The surface our binder covers lies at the N-terminal end of SdhE, an FAD assembly factor from Hydrogenophilaceae. It is a short helix and the loop that follows, rich in arginine, with a tryptophan in its midst.

Here is the target sequence: MEKGRIRWRCRRALLELDLVFRPFLAEGFDQLSDAELAALDEMLALEDHDLWPMVHGTKPAPRSDWQALIAKIQAAHRRQTQELLGTPGGETNA

And here is the starting minibinder, 91 residues long: MRILSASHRRERGATIFVLNIEAEGKEFTVEFEYADGEIERVEPFRNGRPVSRFNHMLLDRYVERMFPAVGFMIETGNYDADDINEWLAQQ

This is the structural model for those sequences.
């Protein structure tokens, strides 16, 4: 139940943030340790306007465990972007 | 938020818990996919369709409170909406 609740909290009101979290929820989230899940839950307590600069990469995270989680989130997003470029969906405005 | 009804169905080795709720003057159906002791997926619906992004935002805090309600249903086998609402009010 706790893992499912944290997964739900990864859905964000800021669209840009929600889109970056989405590939991580598909790949990577299920492999998080209990310690990583606890750290993620704490990071998700930030409001979107505070969380987005860290996830976007324009502001450093204040904790090394948060920075490690952000790296995983960013990596999953980069992999999804590479897949979309390799198999275009015909979309005009991403 | 108020639970209007609760049920479940089986799908491909998972149990789908289904809660119909009223929140912010609107009715939603929220499905919780349960497998291996964990909620794997949560899907809110309105009018038979996945909710808009606006309604997803609206539901954010309500769905978070529904996780213990699903836990109550699993633990007790009690799907009565009045009992679920009363239990939630005491949490």

Every structure I describe is computed, and every effect on binding is a judgement drawn from a predicted interface, with nothing measured.

At the start, the binder's fourth strand runs past target M1, K3, G4 and R7. Binder V42, P44, H56, D60, V63 and F67 gather around target W8. Binder E64 pairs with target R5 and R9, while binder R53 reaches the target's loop and D18 beyond it. We compare each mutant with the best design so far, the incumbent, and every substitution is in the binder.

We begin with D60→Y, in the first helix, and the modelled interface is essentially unchanged. The aspartate hydrogen-bonds to target W8 through both backbone and side chain. Tyrosine keeps the backbone bond, gives up the other, and reaches target R9 and R12 with new hydrogen bonds. The gains and the loss may roughly cancel, and the starting design stays.

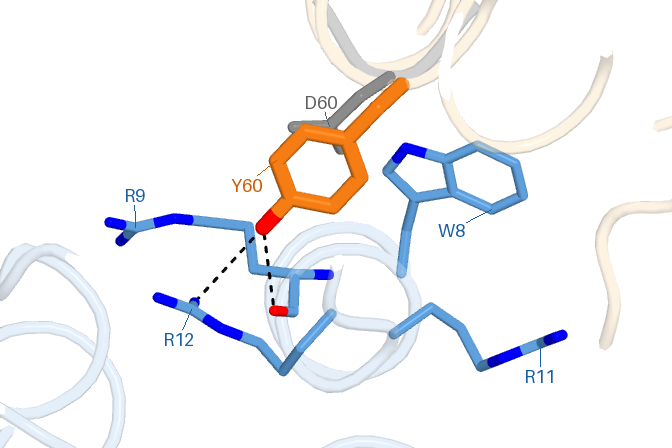
D60→Y near target W8, R9, R11 and R12, with the old side chain gray, the new one orange and target residues blue. These views use one predicted model apiece and draw its polar contacts as dashes; the text counts only contacts that most of the models share.

At the same position, D60→N improves the modelled interface. Asparagine makes the same bonds to target W8 as aspartate, so the contacts alone don't explain the gain. Perhaps a neutral amide is easier to bury beside the tryptophan than a carboxylate, and, unlike tyrosine, it preserves the side-chain hydrogen bond. This mutant becomes the incumbent.

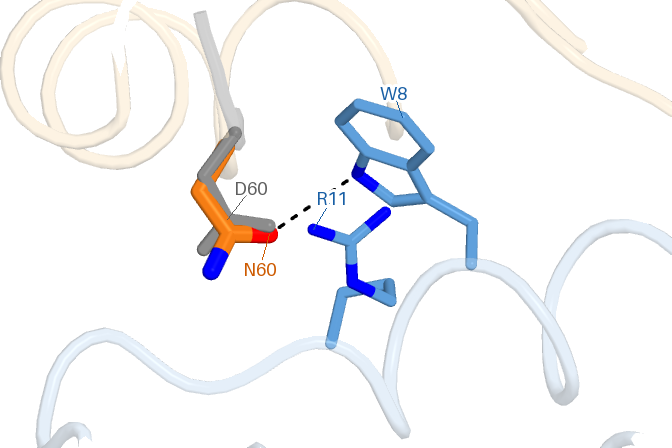
D60→N beside target W8 and R11.

With H56→F, a turn earlier in that helix, the modelled interface holds steady. Histidine lies against target W8 and R11, and phenylalanine does likewise while also touching R12. One flat ring seems able to stand in for the other, but the incumbent keeps its histidine.

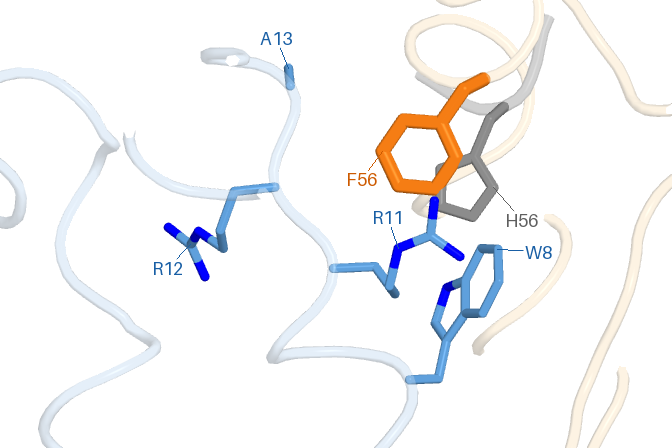
H56→F with target W8, R11, R12 and A13.

Next comes V18→I, in the second strand, which leaves the modelled interface about where it was. Neither residue makes lasting contact with the target, so it is unsurprising that an extra carbon matters little. We keep the valine.

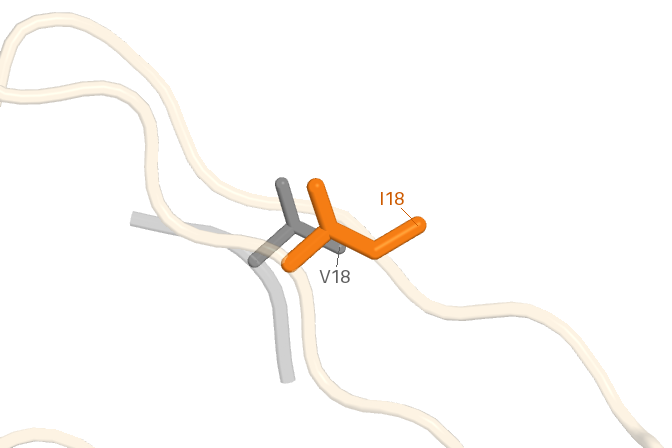
V18→I, with no target residue near enough to be drawn.

Now take I39→W together with V63→D. The modelled interface deteriorates sharply, and the binder can no longer be placed reliably on the target. In the incumbent, I39 in the fourth strand rests against target M1, and V63, in a loop, against target W8. Tryptophan may be too bulky for the first spot, and aspartate may put a charge against a nonpolar ring face. We cannot separate the two, and neither is kept.

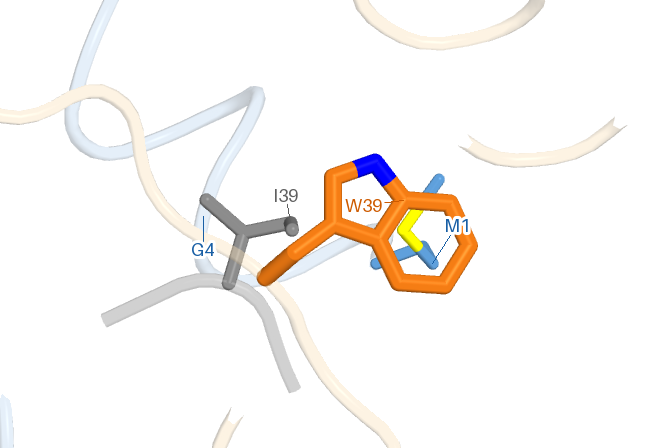
I39→W near target M1 and G4, with the mutant laid onto the earlier design's pose.

Further along the fourth strand, V42→E makes the modelled interface deteriorate. Valine touches target W8; glutamate still does, and adds contact with target G4 and a salt bridge to R7. But binder E40 loses its own bridge to R7, and binder E38 and R53 lose hydrogen bonds to the target backbone, even as others form around W8. The salt bridge has in effect changed hands, perhaps at the price of a charge beside the tryptophan. Valine stays.

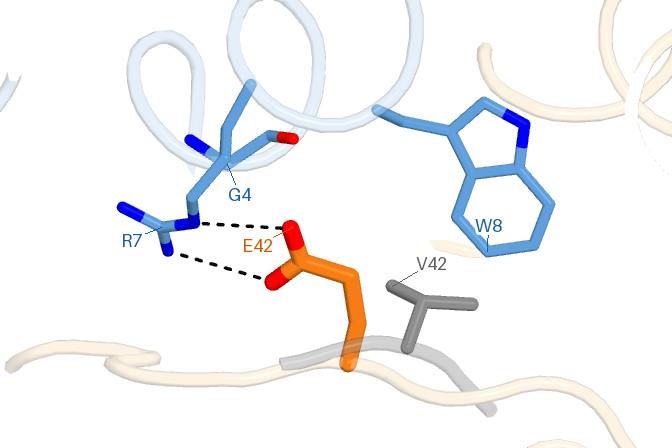
V42→E among target G4, R7 and W8.

When we try V63→H, the modelled interface again deteriorates. Histidine contacts target W8 just as valine does, but the surroundings shift. Binder N60 loses its backbone bond to W8 and binder E40 its bridge to target R7, though some new contacts appear. I infer that this spot prefers something small and nonpolar, which would also fit the earlier mutant carrying aspartate here. The incumbent stands.

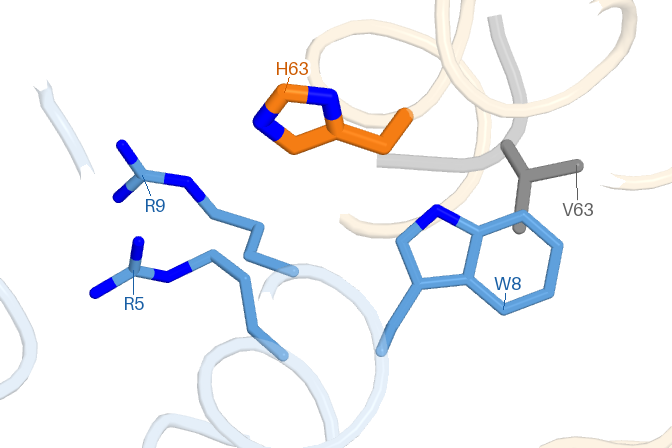
V63→H with target R5, W8 and R9.

The next mutant combines R53→L with H56→F, and its modelled interface deteriorates. From the first helix, the arginine hydrogen-bonds to the backbone of target R12 and A13, lies against L15 and forms a salt bridge with D18. Leucine merely grazes A13. Phenylalanine makes the contacts it made on its own, when it was harmless, so the loss of arginine is the likelier cause. We carry neither forward.

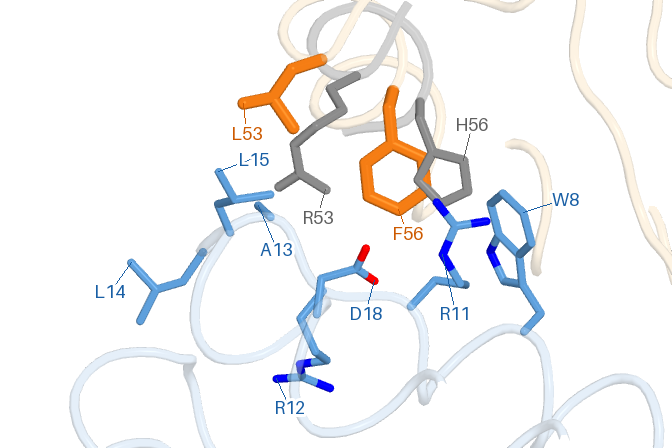
R53→L and H56→F along target W8, R11, R12, A13, L14, L15 and D18.

What about E64→K, in the binder's loop? The modelled interface deteriorates severely, leaving no trustworthy arrangement of the complex. The glutamate sits against target R5 and R9, with a salt bridge to R9 in the incumbent. Lysine would bring a positive charge up to these arginines, presumably turning attraction into repulsion. Glutamate remains.

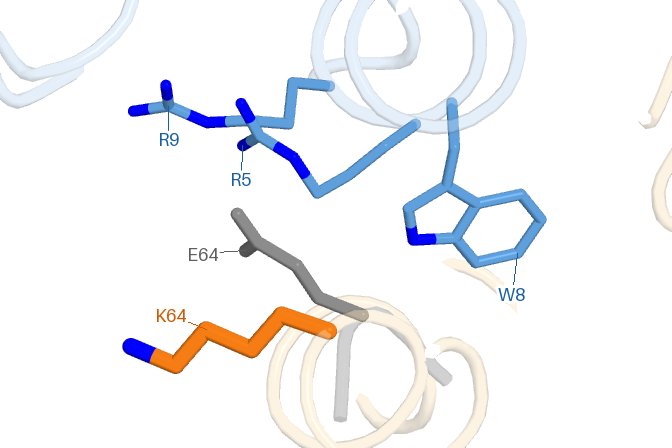
E64→K near target R5, W8 and R9, with the mutant laid onto the earlier design's pose.

Pairing E38→V with H56→F brings a large deterioration in the modelled interface, and the binder's position becomes uncertain. In the incumbent, E38 on the fourth strand hydrogen-bonds to the backbone of target M1 and K3, which a valine side chain cannot do. Since H56→F alone changes little, suspicion falls on E38→V, although we never see it by itself. Both are set aside.

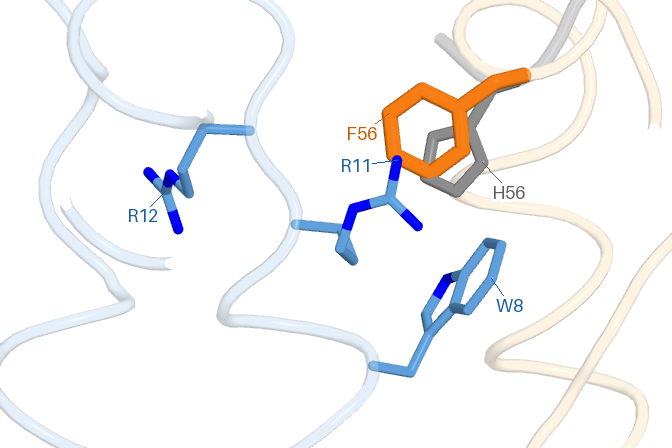
H56→F with target W8, R11 and R12.

Under H56→Y, the modelled interface deteriorates. Tyrosine keeps histidine's contacts with target W8 and R11 and adds a hydrogen bond to R11, while binder E40 loses its backbone bond to target R7. Phenylalanine is tolerated here, so the ring is unlikely to be the trouble. Accommodating the hydroxyl may nudge the binder out of register. Histidine stays.

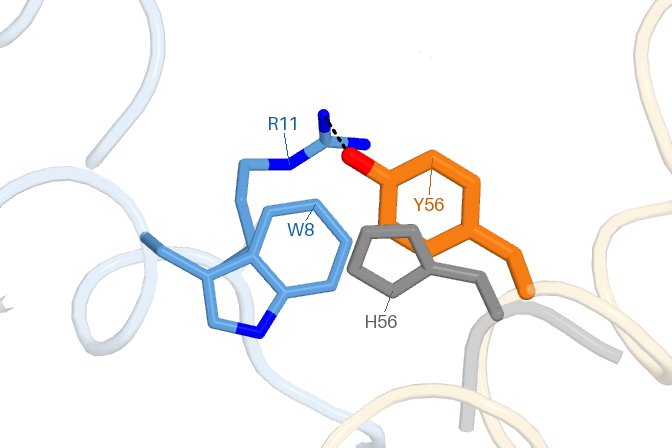
H56→Y beside target W8 and R11.

Then R53→M, on its own: the modelled interface deteriorates drastically, and no dependable binding position emerges. Methionine has much of arginine's length but lacks the charged, hydrogen-donating tip that engages the target's loop backbone and D18. Taken with the leucine mutant, this suggests that nonpolar contact is not enough here. The arginine is retained.

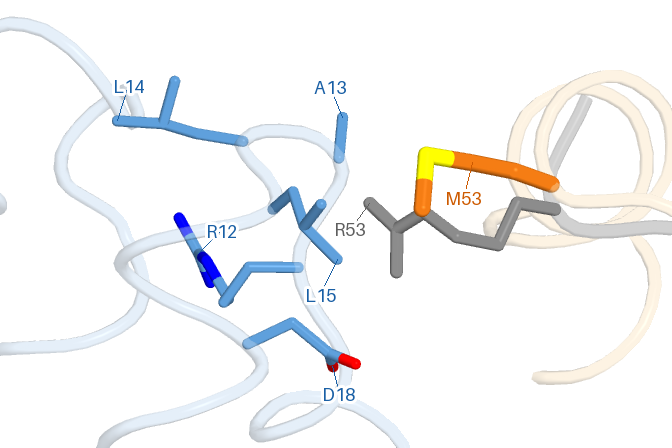
R53→M facing target R12, A13, L14, L15 and D18.

With N55→D, also in the first helix, the modelled interface improves. Neither residue has a steady contact with the target, so there is no direct explanation. Elsewhere, binder I39 gains a backbone-to-backbone hydrogen bond with target G4 and binder R41 settles against target R7, while the salt bridges from binder E40 to R7 and binder E64 to R9 disappear. Extra negative charge may suit so basic a surface, but that is conjecture. This is our new incumbent, carrying N60 and D55.

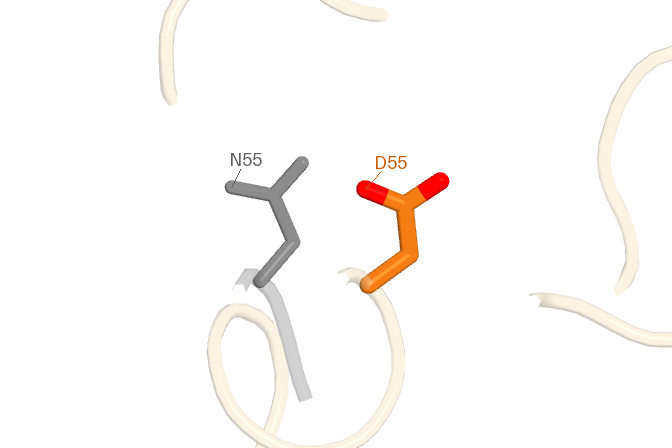
N55→D, with no target residue close enough to appear.

Put H56→D and F67→T together, and the modelled interface deteriorates steeply, with no convincing placement for the binder. In the incumbent, H56 touches target W8 and hydrogen-bonds to R11, while F67, in the second helix, covers target G4, R5 and W8. Swapping both rings for small polar groups probably strips away much of the tryptophan's enclosure. We cannot apportion the damage, and both rings stay.

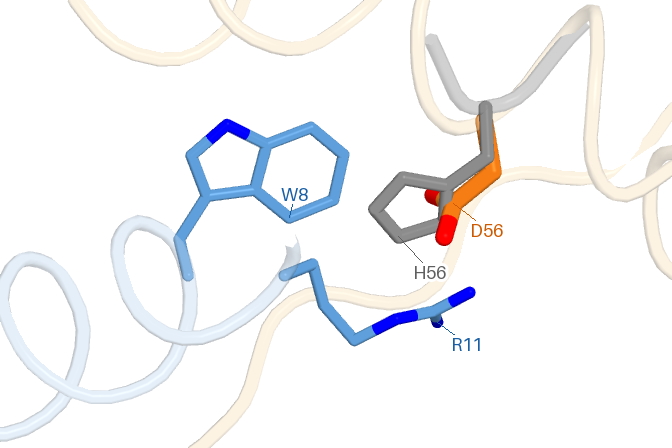
H56→D near target W8 and R11, with the mutant laid onto the earlier design's pose.

In the second helix, V70→A and G71→E together improve the modelled interface. The old valine and glycine only brush target M1. Alanine makes no steady contact, whereas glutamate lies along M1 and forms a salt bridge with target R5. Binder H56 and L59 also gain contacts with target W8, while binder R53 gives up its salt bridge to D18 and its bond to R12. The glutamate is the tempting explanation, but neither substitution is tested alone. Both join the incumbent.

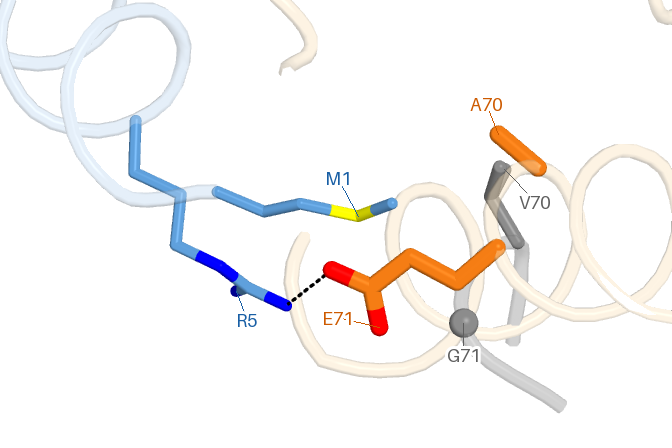
G71→E and V70→A next to target M1 and R5.

For E40→D with E71→M, the modelled interface deteriorates. On the fourth strand, aspartate keeps the backbone bond to target R7 and gains salt bridges to K3 and R7, but it also sits near the like-charged target D30. Methionine loses the glutamate's contacts with target M1 and R5 and only skims E2. Either change could be responsible, and the new salt bridges do not make up for the cost. The incumbent holds.

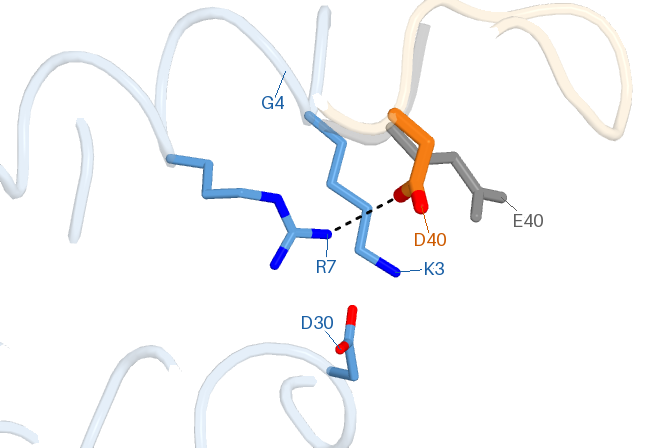
E40→D among target K3, G4, R7 and D30.

The best design, then, carries N55→D, D60→N, V70→A and G71→E. Its interface is predicted with confidence and is modelled as far better than the one we started with.

Here is its sequence: MRILSASHRRERGATIFVLNIEAEGKEFTVEFEYADGEIERVEPFRNGRPVSRFDHMLLNRYVERMFPAAEFMIETGNYDADDINEWLAQQ

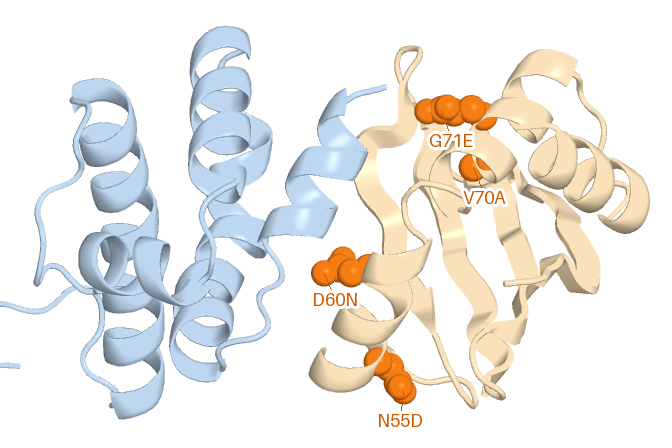
The whole final complex, with the target pale blue, the binder pale orange and side chains that differ from the start as orange spheres.

So what does this target want? The predictions favor a close enclosure for target W8: compact nonpolar side chains at binder positions 42 and 63, histidine or phenylalanine at 56, and a small neutral hydrogen-bonding partner, asparagine, at 60. Binder F67 completes that enclosure, though it is never changed alone.

Around it, the predictions favor glutamates at binder 64 and probably 71, facing target R5, and arginine at binder 53, bonding to the target's loop backbone. Along the fourth strand, binder E38, I39 and E40 make hydrogen bonds involving the backbone and seem worth preserving. Aspartate at binder 55 helps for reasons the contacts leave open.

They argue against a positive charge at binder 64, a nonpolar residue at 53, tyrosine at 56, and charged or bulkier polar groups at 42 and 63. And they warn against trusting a new salt bridge or hydrogen bond by itself, since several mutants gain one and still have a poorer modelled interface.